# Mutations in a minibinder against a Roseivivax halodurans ATPase

The target is an ATPase from Roseivivax halodurans, possibly a single domain of it.

Target sequence: MCAEAERPDHRKSPLTATERVWPTAASVRNAVMRIEALLRNHGIGAAEAGLAALALAEVLNNVTEHAYANAPASWIRIDLALDGPSLDLTIADRGSAMPGLVLPAGSPADLDVAREDLPEGGFGWFLIRQLASDIRYVRDGGTNRLTLAFDLPALGRLDGPV

Starting binder sequence: MRRVIYRVARERDGYVIEVVYSEEDDVYVVEVVKRRRSSGSRLYRIYFEFDDRDEALNTYRLIVRLIR

The predicted pose of the binder on its target:
């Protein structure tokens, strides 16, 4: 094993965390606050942590307002992975499929949608697309899984013209 | 004493998002609140605290652009 090439980063370990969120406004608010605090405690700046939290809040609002409209409530899982400048947030729920998307019948992955193919309507998706460097949505086996990737140094570098 | 300097609200699809920039001493705050229009129920609130006024204003202006 070449120690120089594979030496662990002695400055910081990657941060990972898992949160469980009930689909209510109060539970969402608390989870967003905890995740923002984790990022700030790990040294992420106020703007970057807050903007990531805003994007997360919009996703969780979509889940609570739409995915569980006609489905039994169940826990939402949030997985956070921070490694250097890169943050991934993965949100999993067992609610209804994301509105406006059509599921292929009998597919092992019911739906797999790239960032540029996501719906454009409403406040949330425009805001999320502008903040995240990548977005992936998969619906498989009754589970929605949305991954938001952020390049934290670039969050404040978003070009003015949209 | 907290002073609200700028405020914007936008309504779409039955929701209202309000963005407020305020100052108190050397603390600069941007607050984003989303509510359901019909009931006024608050769905979320994101609170930014800065010790740098320009950073706060840049963040405020960015968010306002994102919700137009």
């Amino acid at each position: 094993m070449c120690a120089e090439a594979e030496r662990p980063d002695h400055r910081k370990s990657p941060l990972t965390a898992t949160e469980r969120v009930w689909p209510t406004a109060a539970s969402v608010r608390n989870a967003v606050m905890r995740i923002e605090a984790l990022l700030r405690n790990h040294g992420i700046g106020a703007a970057e942590a807050g903007l990531a939290a805003l994007a997360l809040a919009e996703v969780l609002n979509n889940v609570t307002e739409h995915a569980y409209a006609n489905a039994p409530a169940s826990w939402i899982r949030i997985d956070l992975a921070l490694d250097g400048p890169s943050l991934d947030l993965t949100i999993a729920d067992r609610g209804s499929a994301m509105p406006g998307l059509v599921l292929p019948a009998g597919s092992p992955a019911d739906l797999d949608v790239a960032r540029e193919d996501l719906p454009e309507g409403g406040f949330g998706w425009f805001l999320i697309r502008q903040l995240a460097s990548d977005i992936r949505y998969v619906r498989d086996g009754g589970t929605n899984r949305l991954t938001l990737a952020f390049d934290l140094p670039a969050l404040g570098r978003l070009d003015g013209p949209v | 004493m907290r002073r609200v300097i700028y405020r914007v609200a936008r309504e779409r699809d039955g929701y209202v998002i309000e963005v407020v920039y305020s100052e108190e001493d050397d603390v600069y705050v941007v607050e984003v609140v989303k509510r359901r229009r019909s009931s006024g129920s608050r769905l979320y609130r994101i609170y930014f605290e800065f010790d740098d006024r320009d950073e706060a204003l840049n963040t405020y202006r960015l968010i306002v652009r994102l919700i137009r």

All structures and outcomes here are computed, with each effect judged by comparing predicted complexes, and none is measured.

## Arg10→Tyr/Tyr15→Phe/Tyr47→Phe

Against the starting design, the first template, this mutant is predicted to bind worse. In the template, binder Arg10 and Tyr15, on the first two strands, pack against target Phe123, and Tyr15 also hydrogen-bonds to target Glu65. Binder Tyr47 only grazes target Glu36. Phenylalanine cannot make the Glu65 bond, but the mutant has no reliable modelled pose, so the loss cannot be traced to any one mutation. The template is unchanged.

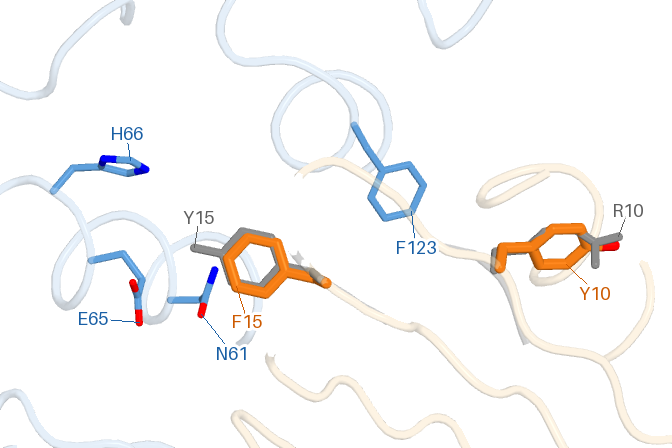
Binder Tyr15→Phe and Arg10→Tyr, with old side chains in gray, new ones in orange, and target Asn61, Glu65, His66 and Phe123 in blue. In every panel, a dashed line is a polar contact in that particular model; the discussion ignores those that don't recur across predictions.

## Glu49→Asp/Leu62→Tyr/Ile67→Leu

As for Glu49→Asp/Leu62→Tyr/Ile67→Leu, the binder ends up with far better predicted binding. On the binder's helix, Tyr62 keeps the leucine's contacts with target Leu51 and Leu158 and extends to Asp159 and Gly160. Leu67 packs against target Phe123 and Leu127, which the isoleucine only brushed. Asp49, on the fourth strand, makes slight contact with target Arg40 and Ala46.

Fuller coverage of hydrophobic surface may explain the gain, although binder Tyr15 loses its packing and binder Ile63 leaves target Leu54. No single mutation can be credited. This mutant becomes the template.

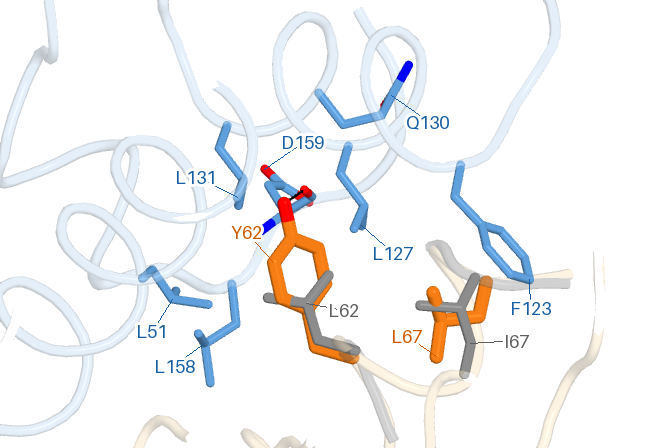
Binder Leu62→Tyr and Ile67→Leu with target Leu51, Phe123, Leu127, Gln130, Leu131, Leu158 and Asp159.

## Phe48→Met

Following Phe48→Met, the complex shows greatly improved binding in the prediction. Binder Phe48, on the fourth strand, lies against target Ala47, Gly50 and Leu51, whereas methionine packs only on Gly50. Elsewhere, binder Asp49 gains a salt bridge to target Arg40, and binder Asp13 a hydrogen bond to the backbone of target Phe123. Binder Arg10 and Arg12 lose some packing.

The reduced local contact does not explain the gain. A flexible side chain may let the sheet settle differently against the target, at least in this sequence context. Met48 is carried forward.

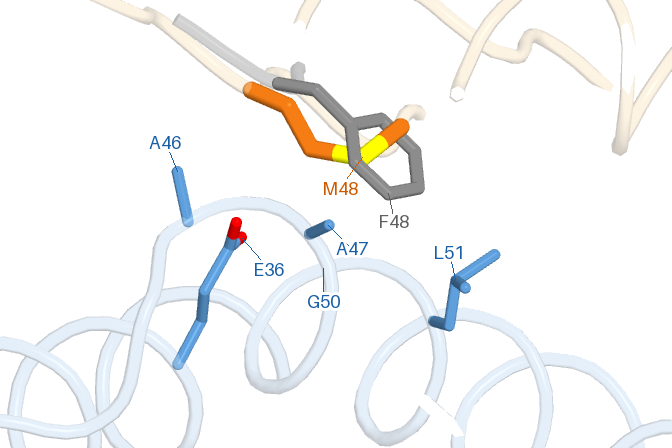
Binder Phe48→Met with target Glu36, Ala46, Ala47, Gly50 and Leu51.

## Tyr15→Phe/Arg45→Val/Tyr62→Leu

The binder bearing these mutations is predicted to perform like the template. Binder Phe15 packs on target Glu65 and Phe123, where the tyrosine was only loosely engaged, and Val45 makes a new contact with target Arg29. Leu62 still covers target Leu51 and Leu158. Binder Arg10 and Arg12 regain contacts with target Phe123 and Gly122, respectively, while Asp13 loses its hydrogen bond.

These changes may offset one another, but tyrosine appears not to be essential at binder position 15 or 62. The template stays.

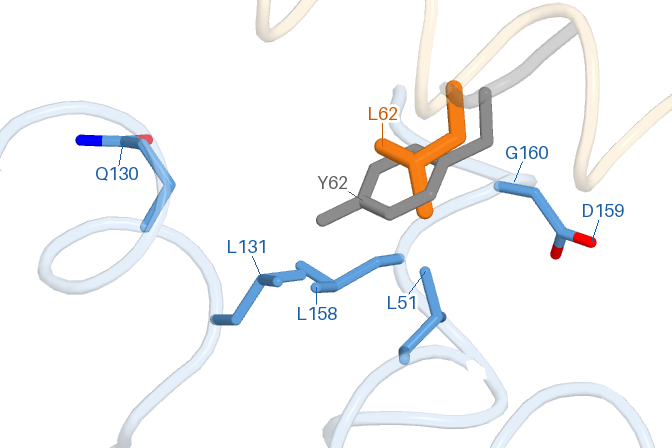
Binder Tyr62→Leu with target Leu51, Gln130, Leu131, Leu158, Asp159 and Gly160.

## Ile17→Tyr/Arg42→Leu/Arg68→Val

What this set of mutations does is boost predicted binding. Binder Ile17, on the second strand, packs only on target Phe123; tyrosine also reaches Leu127 and Glu58 and hydrogen-bonds to the latter. In a binder loop, Arg42 places a positive charge near target Arg29. Leucine removes that pairing, packs against Arg29 and preserves the backbone hydrogen bond to it. Binder residue 68 has no stable contact in either form.

Binder Lys34 also gains a hydrogen bond to target Asn61, while binder Leu66 leaves target Leu131. Relieved repulsion and broader packing are both plausible causes, and this mutant does not separate them. It becomes the template.

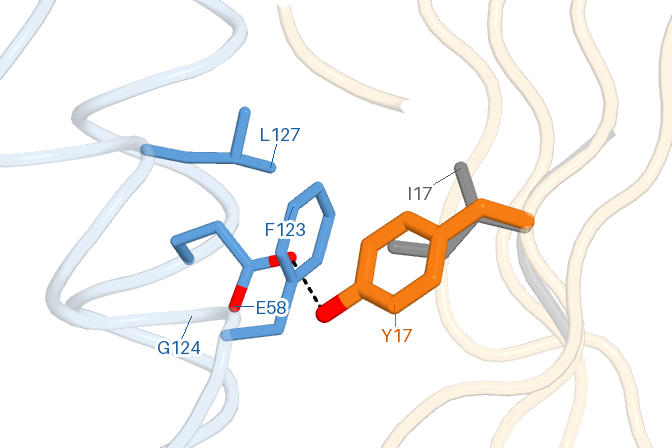
Binder Ile17→Tyr with target Glu58, Phe123, Gly124 and Leu127.

## Arg61→Ala

Compared with the template, Arg61→Ala gives equivalent predicted binding. Neither side chain at this position on the binder's helix holds a lasting contact with the target, which probably explains why the charge can be removed. Arg61 is retained.

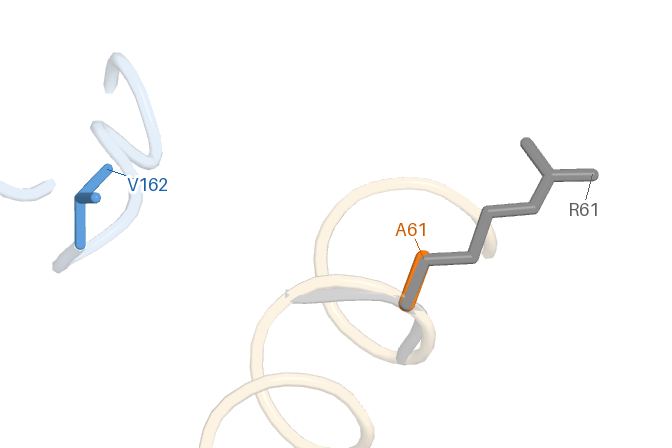
Binder Arg61→Ala with target Val162.

## Tyr17→Phe/Asp49→Glu/Thr59→Val

With these mutations, the binder is expected to bind about as well as before. Binder Phe17 keeps target Phe123 but gives up Glu58 and Leu127, and the longer Glu49 does not maintain the salt bridge to target Arg40. In exchange, Val59 on the binder's helix packs on target Leu158, and binder Leu43 and Tyr44 meet target Asn61. Either the new packing compensates or the lost polar contacts contribute little. The template is kept.

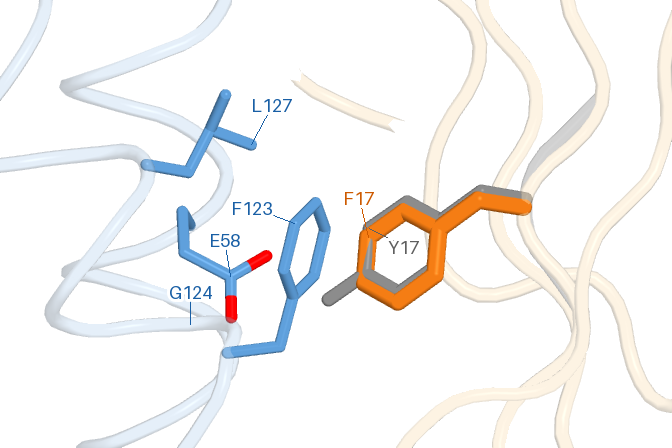
Binder Tyr17→Phe with target Glu58, Phe123, Gly124 and Leu127.

## Tyr44→Lys

After Tyr44→Lys, the modelled complex shows severely impaired binding. Binder Tyr44, on the fourth strand, lies across target Leu54, Ala57 and Glu58 and hydrogen-bonds to Glu58. Lysine reaches the same residues and forms a salt bridge instead. However, binder Val32 loses its packing on target Leu54, and binder Lys34 its bond to target Asn61.

A thin, charged chain probably covers this partly hydrophobic patch less well than a rigid ring. Binder Lys34 also already pairs with target Glu58, so a second positive charge may add little. Tyr44 is retained.

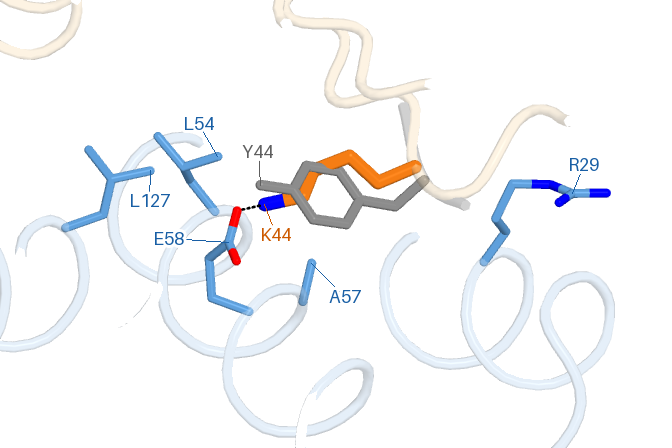
Binder Tyr44→Lys with target Arg29, Leu54, Ala57, Glu58 and Leu127.

## Arg65→Tyr

The Arg65→Tyr mutant is predicted to match the template. The new ring on the binder's helix packs against target Pro161, which arginine only skims. Aromatic rings pair well with proline, but this one lies at the target's chain end, where mobility may limit the benefit. The mutation is not adopted.

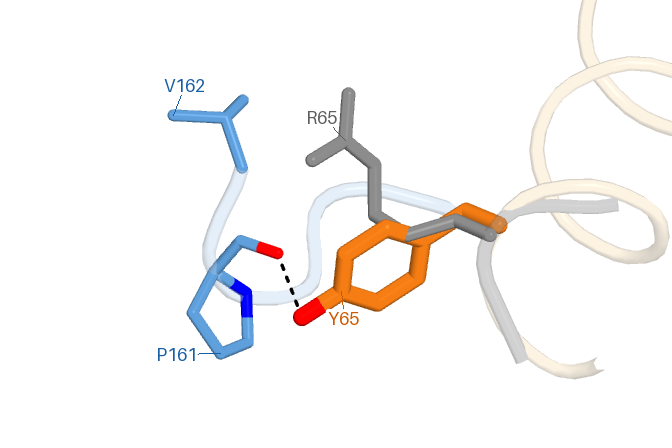
Binder Arg65→Tyr with target Pro161 and Val162.

## Asp49→Tyr

Asp49→Tyr leaves predicted binding essentially as it was. The salt bridge to target Arg40 disappears, the tyrosine makes only marginal contact with target Ala46, and binder Val32 loses its packing on target Leu54. Together with the Glu49 mutant, this suggests that the salt bridge is dispensable, perhaps because water competes for it. Asp49 stays in the template.

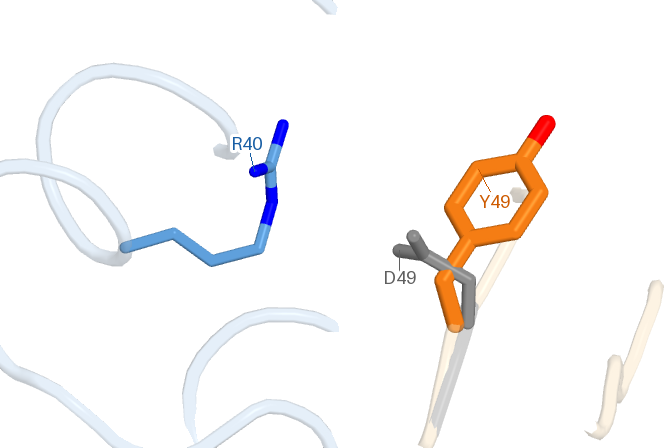
Binder Asp49→Tyr with target Arg40.

## Ile46→Phe/Arg61→Glu/Tyr62→Val

Relative to the template, this mutant has worse predicted binding. Binder Ile46, on the fourth strand, fits against target Gly50, Ala53 and Leu54; phenylalanine leaves Gly50 and reaches target Val32. Binder Val62 still contacts target Leu51 and Leu158, and Glu61 merely grazes target Gly160.

Binder Leu43 and Tyr44 gain packing on target Asn61, but binder Leu42 loses its backbone bond to target Arg29, and Asp49 trades its salt bridge to target Arg40 for a backbone hydrogen bond. The larger ring may displace the strand, although the other mutations could contribute. None is carried forward.

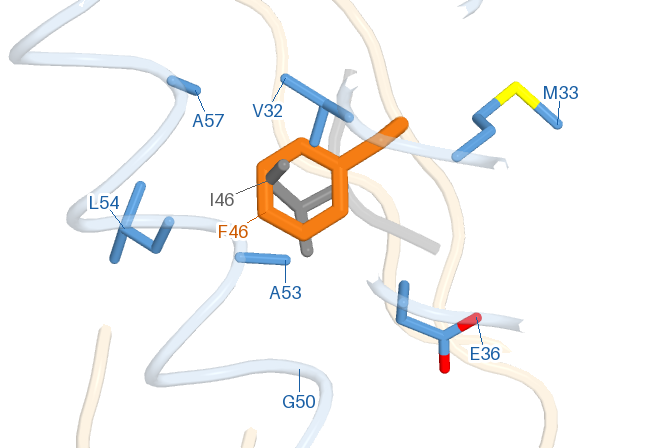
Binder Ile46→Phe with target Val32, Met33, Glu36, Gly50, Ala53, Leu54 and Ala57.

## Arg3→Lys

As for Arg3→Lys, predicted binding ends up about the same. This position on the binder's first strand has no persistent target contact with either residue, and the mutation preserves the charge. The template is unchanged.

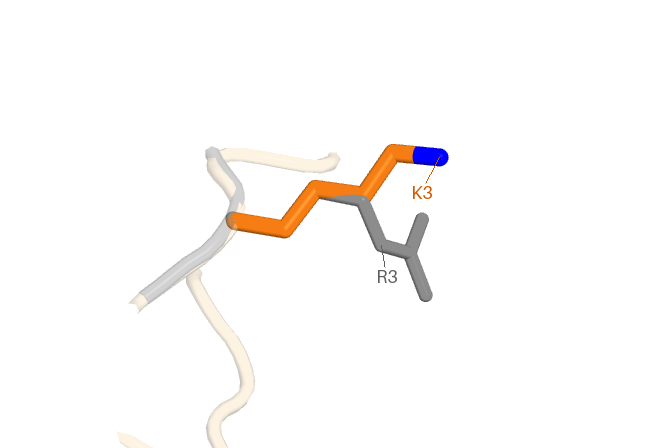
Binder Arg3→Lys, with no target residue near enough to be drawn.

## Met48→Phe/Glu55→Leu/Thr59→Leu

Following these mutations, the complex shows little change in computed binding. Binder Phe48 again packs on target Ala47, Gly50 and Leu51. On the binder's helix, Leu55 removes a negative charge near target Glu48, and Leu59 packs on target Leu51 and Leu158. Binder Arg65 gains a bond to the backbone of target Leu158, while binder Val32, Lys34 and Asp49 each lose an interaction.

Given the earlier large gain from Phe48→Met, the helix mutations may be masking a cost, or methionine's advantage may depend on context. The template keeps Met48.

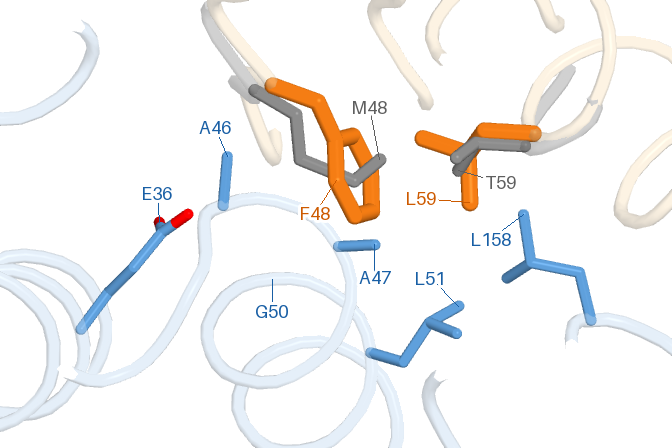
Binder Met48→Phe and Thr59→Leu with target Glu36, Ala46, Ala47, Gly50, Leu51 and Leu158.

## Lys34→Met/Glu55→Ser/Leu66→Ala

The binder carrying these mutations performs much like the template in the prediction. Met34, on the third strand, packs on target Asn61 but lacks the lysine's polar bonds to Glu58 and Asn61. Binder Ala66 gives up the leucine's packing on target Leu127 and Gln130, and binder Tyr17 also leaves Leu127.

Binder Ser55 removes the like-charge pairing with target Glu48, and binder Tyr62 gains a hydrogen bond to the backbone of target Gln130. These may balance the losses, but the contacts do not settle the question. The template stays.

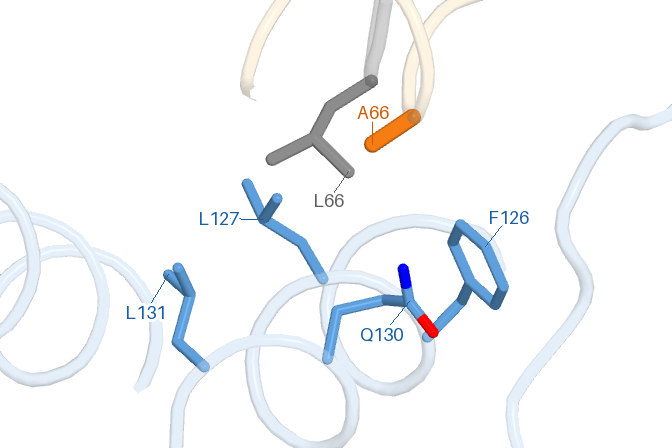
Binder Leu66→Ala with target Phe126, Leu127, Gln130 and Leu131.

## Ile46→Phe/Ile63→Val/Arg65→Asn

The effect of these mutations is to reduce predicted binding. Binder Phe46 keeps target Gly50, Ala53 and Leu54 and adds target Val32. The shorter binder Val63 loses most of its contact with target Leu51, and Asn65 no longer reaches target Pro161. Binder Val32 also leaves target Leu54.

As in the other Phe46 mutant, the backbone bond to target Arg29 and the salt bridge to target Arg40 are lost. The recurrence suggests that the ring is too bulky for this shallow surface, though neither mutant isolates it. The template is kept.

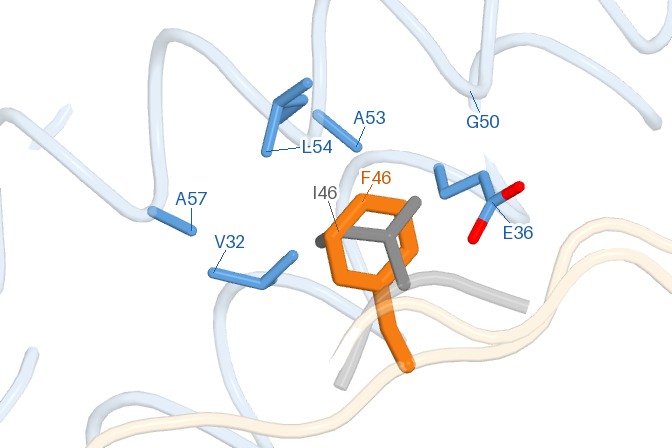
Binder Ile46→Phe with target Val32, Glu36, Gly50, Ala53, Leu54 and Ala57.

## Tyr17→Phe

Set against the template, Tyr17→Phe is equivalent in predicted binding. The binder's ring stays on target Phe123 but loses Leu127 and Glu58, including the hydrogen bond. Binder Leu43 and Tyr44 gain packing on target Asn61, while binder Lys34 loses packing on Glu58. The hydroxyl thus appears unnecessary and is unlikely to account for the gain from Ile17→Tyr/Arg42→Leu/Arg68→Val. Tyr17 is retained.

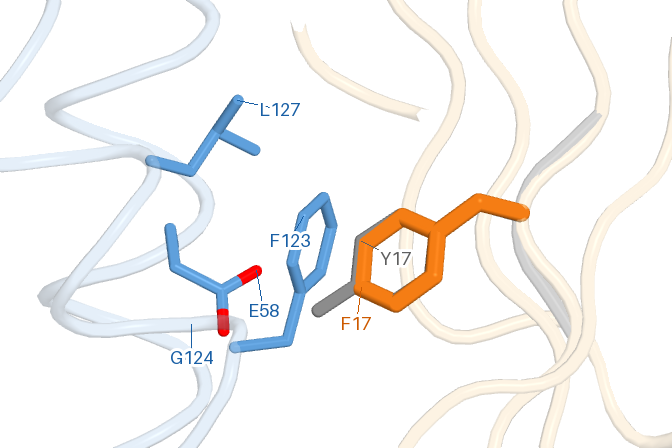
Binder Tyr17→Phe with target Glu58, Phe123, Gly124 and Leu127.

## Final design and target preferences

The best design is the last template, which carries Ile17→Tyr/Arg42→Leu/Phe48→Met/Glu49→Asp/Leu62→Tyr/Ile67→Leu/Arg68→Val. Its interface is confidently modelled, and it is predicted to bind far better than the starting design.

Final binder sequence: MRRVIYRVARERDGYVYEVVYSEEDDVYVVEVVKRRRSSGSLLYRIYMDFDDRDEALNTYRYIVRLLV

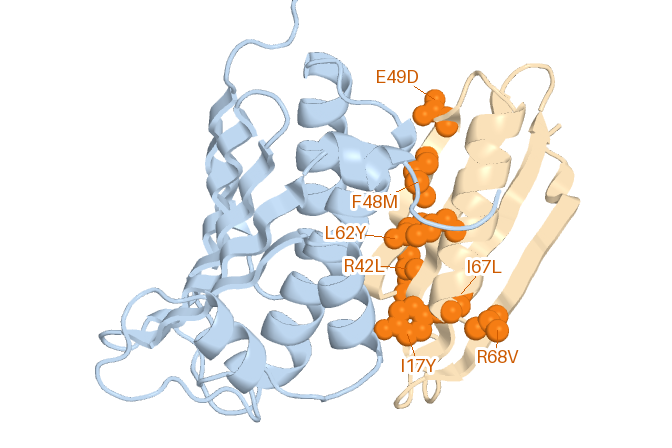
The whole final complex, with the target in pale blue, the binder in pale orange and side chains that differ from the start as orange spheres.

The predictions favor a binder whose fourth strand lies closely along the target helix spanning Ala46 to Glu58. The clearest preference is for tyrosine over lysine at binder position 44, covering target Leu54 and Ala57. Isoleucine appears to suit position 46, and methionine is favored over phenylalanine at 48, although that may depend on context.

Around this strand, the favored designs place nonpolar surface from binder positions 62 and 63 on target Leu51, with 62 also covering Leu158. They cover target Phe123 with a leucine at binder position 67 and a ring at 17, where tyrosine or phenylalanine serves. They also put an uncharged binder residue 42 beside target Arg29. These features arose in combined mutants or were present from the start, so their individual weights are uncertain.

The predictions argue against replacing the ring at binder position 44 with a charged chain and, less firmly, against added bulk at 46. They give little reason to pursue the salt bridge to target Arg40 or extra packing on target Pro161.